# Designing a minibinder against a DUF3850 domain-containing protein

The target is a DUF3850 domain-containing protein from Arundinibacter roseus.

Target sequence: MLVDVLLPWIDEGNSGKLRGPIKRHALKTDKGYFDRVWAGQKNFELRKNDRAFQVGDTLLLREYDPENSSYSGREILAGVDFIFSSLPGLQDGYCIMKIFIEKQYKVTPVEIEGRLTN

Starting binder sequence: MTKEQKDFLIDILINIKKNGGIDLEQVKKVFLSKKNSKEIRKYVKKAFKELAKPDGIKKLVKIIKKMP

The structures described here, and the effect of every sequence change, are computed predictions rather than measurements.

## Across the binder's helices

The first design makes the replacement I40N in helix 3 of the binder, where the isoleucine has no consistent contact with the target. Were the binder to take on I40N, the predicted result would be a large improvement in binding. N40 rests against the target's G89 and the pose shifts: binder M1, Q5 and F8 gain contacts with target F84, F82 and N43, respectively, while binder D23 leaves target F44. An amide plausibly suits the exposed backbone of the G89 loop better than a hydrocarbon does, though the gain may owe as much to the new pose. This design becomes the current lead.

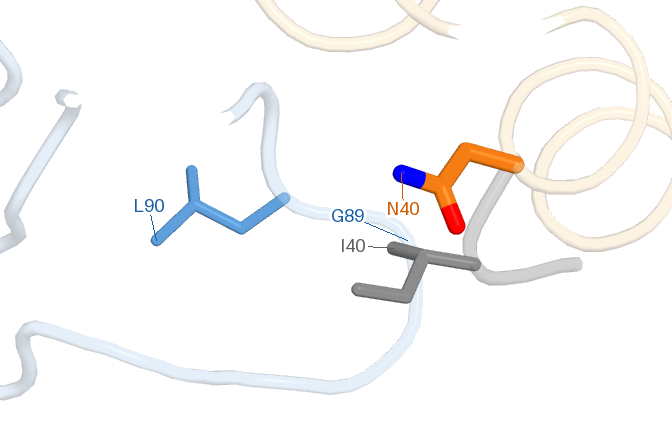
I40N beside target G89 and L90, with the old side chain in gray, the new one in orange and the target's residues in blue. Here and below, any dashes link polar atoms that lie close in one sampled model; the discussion ignores those that don't recur across predictions.

In helix 2, D23N replaces an aspartate that forms a salt bridge with the target's R36 and lies against its K42. As I read the prediction, D23N is a heavy loss for binding. The variant has no reliable placement on the target. Asparagine keeps nearly the same shape but drops the charge, which suggests that these basic target residues need an acidic partner. The lead keeps D23.

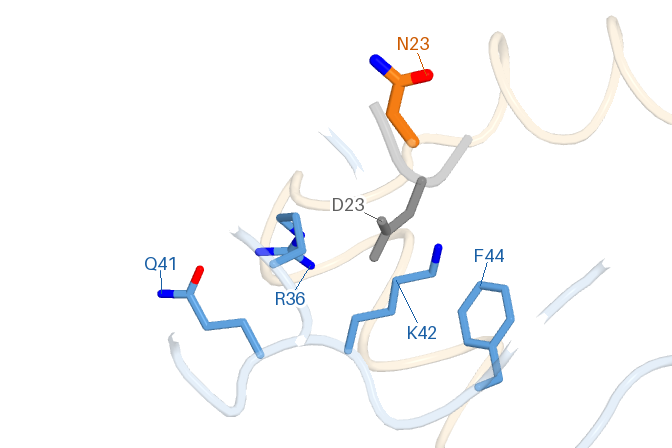
D23N with target R36, Q41, K42 and F44.

L9N alters a helix 1 leucine that sits against the target's F84 and L87. Placed in the current lead, it shifts predicted binding sharply for the worse. No dependable pose emerges. A polar amide is probably a poor partner for these greasy side chains, and asparagine also tends to weaken a helix. L9 stays.

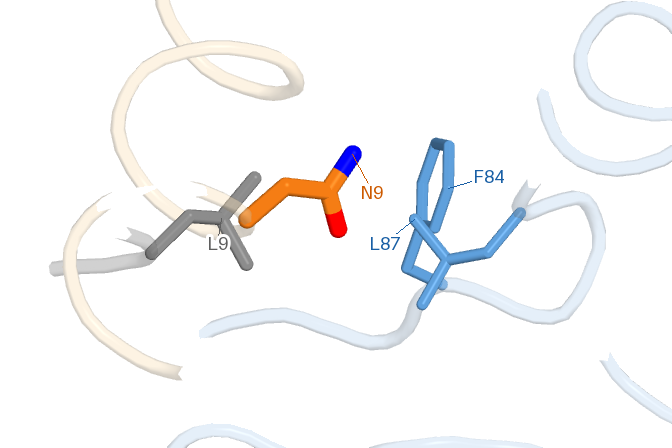
L9N with target F84 and L87.

Next door, F8A removes a ring that touches the target's N43, F44, F82, F84, I96 and K98. The modelled verdict on F8A is that it probably makes a better binder. Alanine still reaches F82, F84 and K98. Binder D11 gains a backbone hydrogen bond to target N43 and a contact with K98, and binder I12 now reaches F84, although binder Q5 leaves F84 and binder Q26 leaves target L46. The ring may have been crowding the surface and keeping its neighbours from settling. F8A joins the lead.

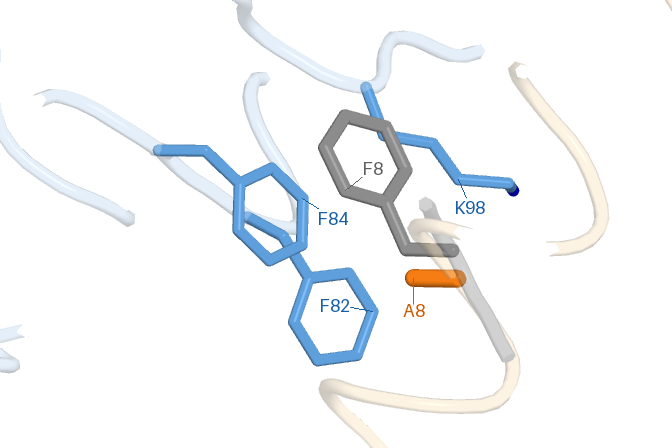
F8A with target F82, F84 and K98.

Back in helix 3, V44S replaces a valine that leans on the target's G89. V44S in the binder is expected to raise affinity for the target. The serine forms a hydrogen bond to the G89 backbone, something the side chain of valine cannot do. As at binder position 40, a small polar group seems to suit this loop. V44S is carried forward along with I40N and F8A.

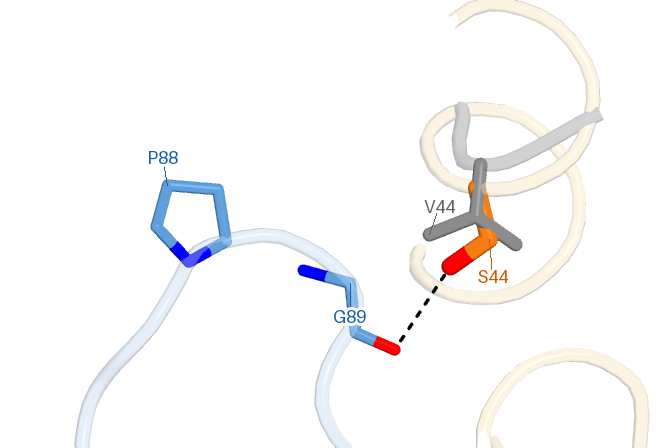
V44S with target P88 and G89.

## Helix 1 and the target surface beneath it

E4T changes a glutamate near the binder's N-terminus that touches the target's F82. Were the binder to adopt it, the prediction would be essentially no change in binding. Threonine keeps the same contact, so neither the charge nor the length of glutamate appears to matter much here. The lead retains E4.

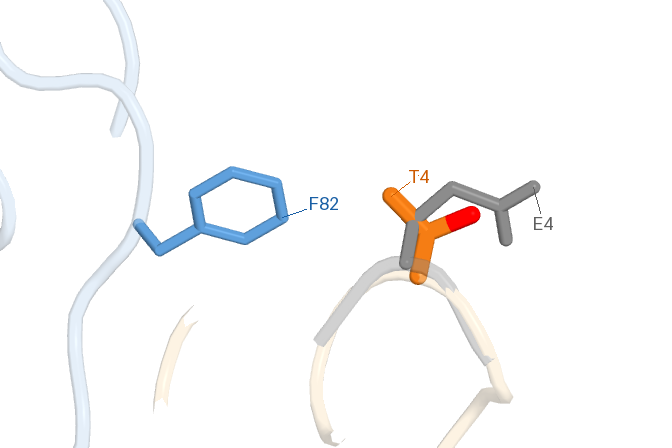
E4T with target F82.

I12E replaces a binder isoleucine nestled among the target's F44, F84, I96 and K98. The way I see the computed result, I12E is a major loss for binding. The variant finds no convincing pose. Although K98 is near, the site is mostly hydrophobic, and the likely cost is stripping water from a carboxylate to bury it there. The replacement is dropped.

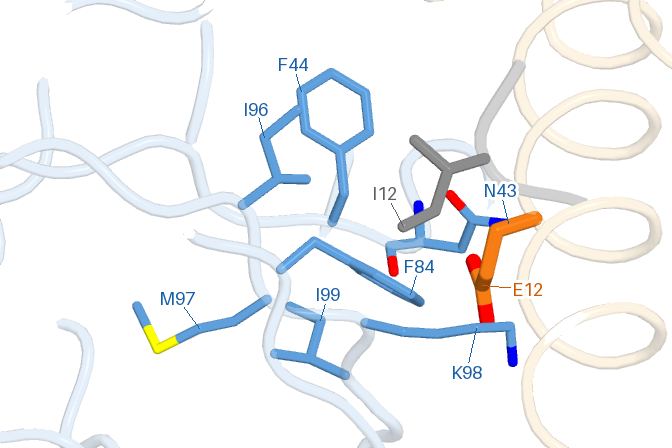
I12E with the surrounding target residues, including F44, F84, I96 and K98.

D11N alters a binder aspartate that makes a backbone hydrogen bond to the target's N43 and lies against its K98. In the current lead, D11N leaves predicted binding about where it was. The hydrogen bond survives and the K98 contact goes. Unlike the charge on binder D23, this one seems dispensable. With nothing gained, the lead keeps D11.

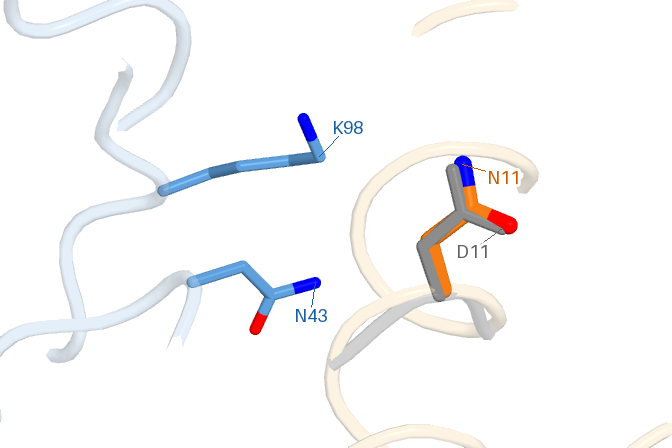
D11N with target N43 and K98.

I12L swaps the binder's isoleucine for its isomer, at the site formed by target F44, F84, I96 and K98. The prediction marks this design as probably a worse binder. Leucine keeps the hydrophobic partners but misses K98. Binder D23 picks up target F44, while the hydrogen bonds from binder D11 to target N43 and from binder N19 to target R36 disappear, as does the contact of binder I22 with target G32. Shape therefore seems to matter as well as hydrophobicity: different branching may alter how the whole helix sits. I12 remains.

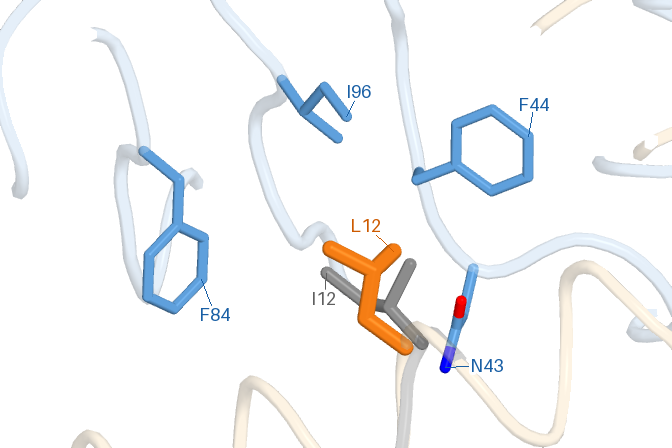
I12L with target N43, F44, F84 and I96.

Q5W puts tryptophan in place of a binder glutamine that rests on the target's F82. This replacement is expected to lower affinity for the target severely. There is no trustworthy pose from which to read the cause. An aromatic ring might seem a natural partner for F82, but the rigid indole may simply be too large for the space. The lead keeps Q5.

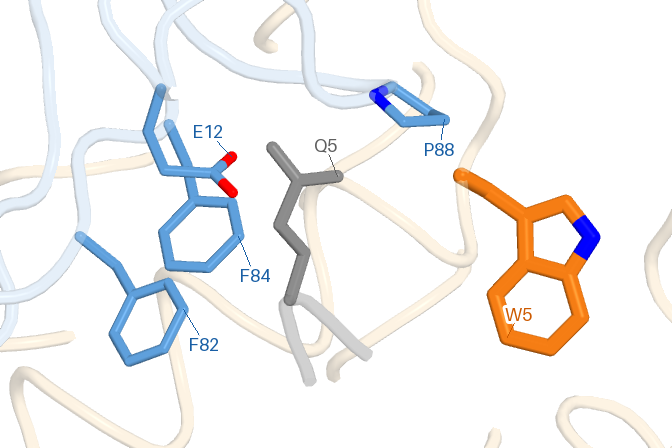
Q5W with target E12, F82, F84 and P88.

A8F restores the original ring, now in a binder carrying S44, in place of the alanine that touches target F82, F84 and K98. Were the binder to take it back, the predicted result would be a loss of binding. The ring again reaches target N43, F44 and I96 as well, binder Q5 regains F84, and binder N15 hydrogen-bonds to target R36. However, binder D11 loses its hold on N43 and K98, and binder I12 leaves F84. These are the very contacts that F8A brought, which supports the idea that the ring obstructs its neighbours. A8 stays.

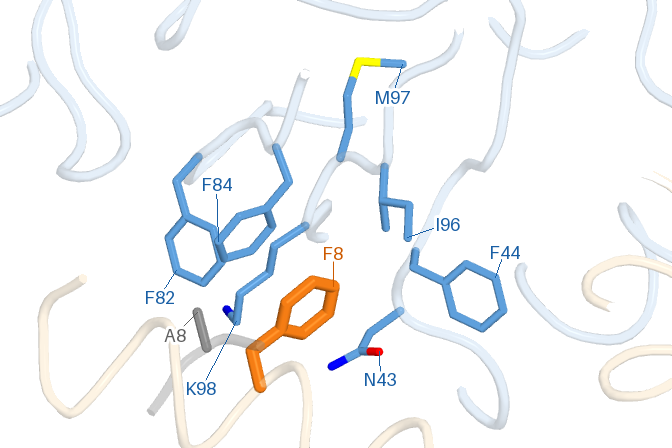
A8F with nearby target residues, including F44, F82, F84, I96 and K98.

N19Q lengthens a binder asparagine that lies against the target's R36 and hydrogen-bonds both to it and to the backbone of target Q41. To my eye, the prediction makes N19Q a non-event for binding. Glutamine preserves the interactions with R36 but gives up the bond to Q41, which apparently contributes little. The lead is unchanged.

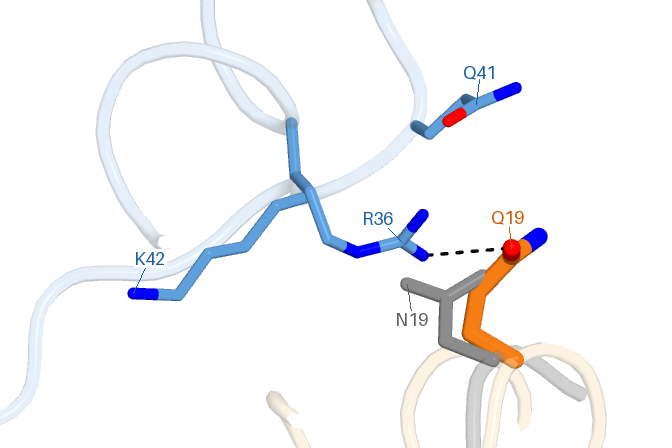
N19Q with target R36, Q41 and K42.

A8E introduces an acid where the binder's alanine meets target F82, F84 and K98. Placed in the current lead, it leaves modelled binding much as it was. Glutamate touches F82 and forms a salt bridge with K98, but no longer meets F84. Binder D11 trades its packing against K98 for a salt bridge, and binder N19 loses its hydrogen bond to target R36. Position 8 evidently need not be tiny: a flexible chain can probably turn toward the lysine in a way a rigid ring cannot. The lead keeps alanine.

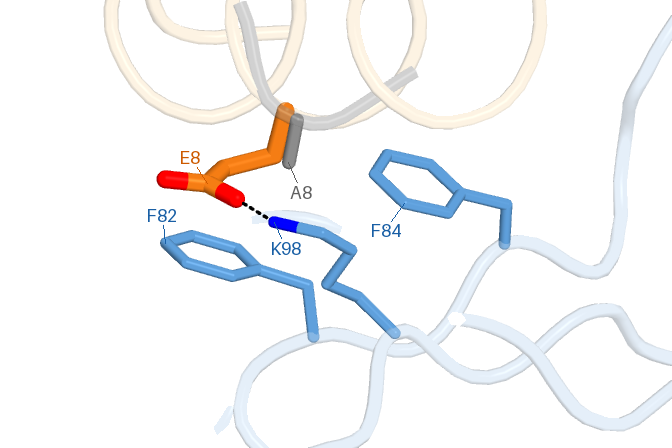
A8E with target F82, F84 and K98.

## The binder's loop after helix 2, and the patch at target F84

N36D alters a binder loop asparagine that hydrogen-bonds to the backbone of the target's G89 and touches its Q91. The computed assessment is that N36D probably makes a worse binder. The aspartate loses those contacts and sits close to the target's D92, so repulsion between like charges is a likely cause. Elsewhere, binder N19 parts from target R36 and binder V30 loses a backbone hydrogen bond to Q91. New contacts of binder Q26 with target L46 and of binder S33 with Q91 apparently do not compensate. N36 is retained.

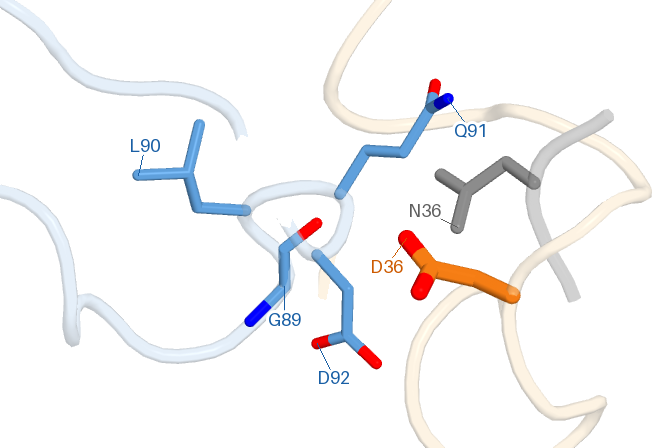
N36D with target G89, L90, Q91 and D92.

K35R replaces the adjacent binder lysine, which only grazes the target's Q91. K35R is expected to leave affinity for the target intact. Arginine makes equally little contact, as might be anticipated when one long basic side chain replaces another at the rim. The lead keeps K35.

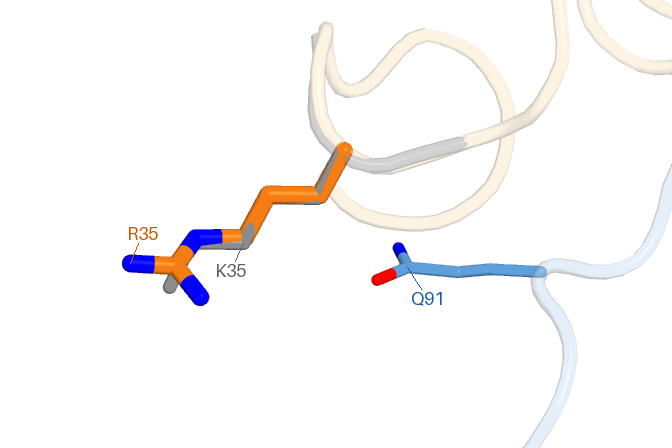
K35R with target Q91.

L9Y puts an aromatic ring in place of the binder leucine that lies against target F84 and L87. Were the binder to take on L9Y, predicted binding would hardly change. Tyrosine meets the same partners. Taken with L9N, this suggests that the position needs a sizeable nonpolar surface but is relaxed about its shape. The lead keeps L9.

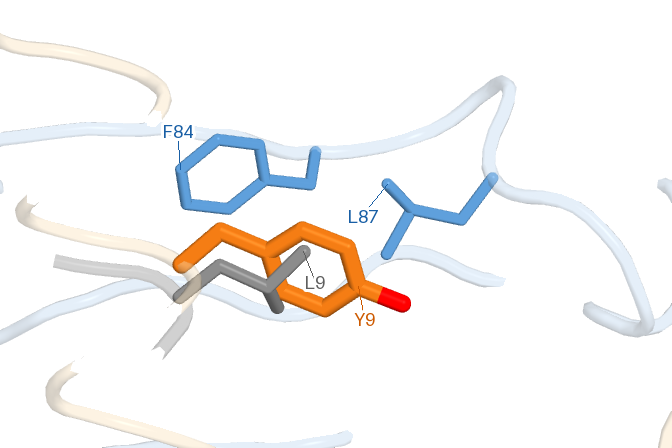
L9Y with target F84 and L87.

N36G removes the binder side chain that bonds to the target's G89 backbone and touches Q91. My reading of the prediction is that N36G makes no real difference to binding. Glycine only brushes Q91, but binder N40 gains a hydrogen bond to the G89 backbone and may stand in for the lost one. Since the asparagine can be spared, the penalty for N36D more likely comes from the added charge. The lead stays as it is.

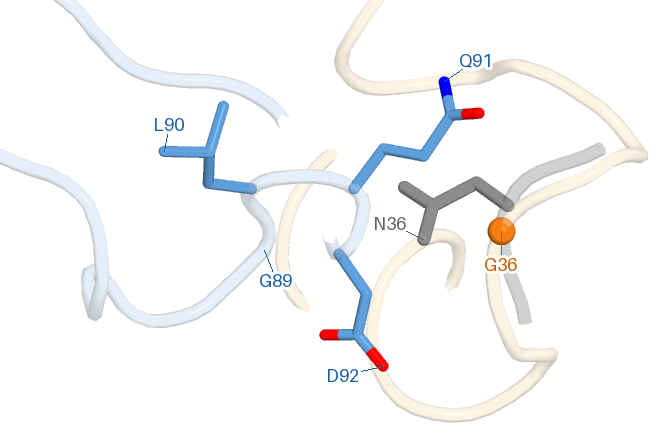
N36G with target G89, L90, Q91 and D92.

## What this target wants from a binder

The best design overall carries F8A, I40N and V44S. It has a confidently modelled interface and is predicted to bind far better than the starting binder.

Final binder sequence: MTKEQKDALIDILINIKKNGGIDLEQVKKVFLSKKNSKENRKYSKKAFKELAKPDGIKKLVKIIKKMP

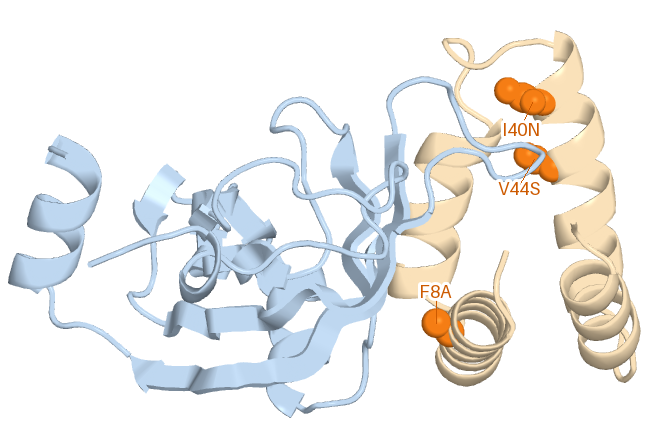
The whole final complex, with the target in pale blue, the binder in pale orange and the side chains that differ from the start as orange spheres.

On the target's hydrophobic surface around F44, F82, F84, L87 and I96, the predictions favor a close fit over added bulk. Binder position 12 does best with isoleucine, ahead of leucine and far ahead of glutamate. Position 9 takes leucine or tyrosine, but not asparagine. Position 8 prefers alanine or glutamate to phenylalanine, and tryptophan should be avoided at position 5. Binder I16, V27, V30 and F31 extend the nonpolar contact in the model, though none was varied.

At the target's R36 and K42, the predictions strongly favor keeping the negative charge of binder D23. Along the target's G89 loop they favor small polar side chains that can hydrogen-bond to the backbone: in the final model, binder N40 bonds to target L90 and binder S44 to G89. They disfavor aspartate at binder position 36, close to target D92, although glycine is accepted there. Binder positions 4, 11, 19 and 35 each tolerate the one replacement tried, which makes them reasonable places to look for freedom in the sequence.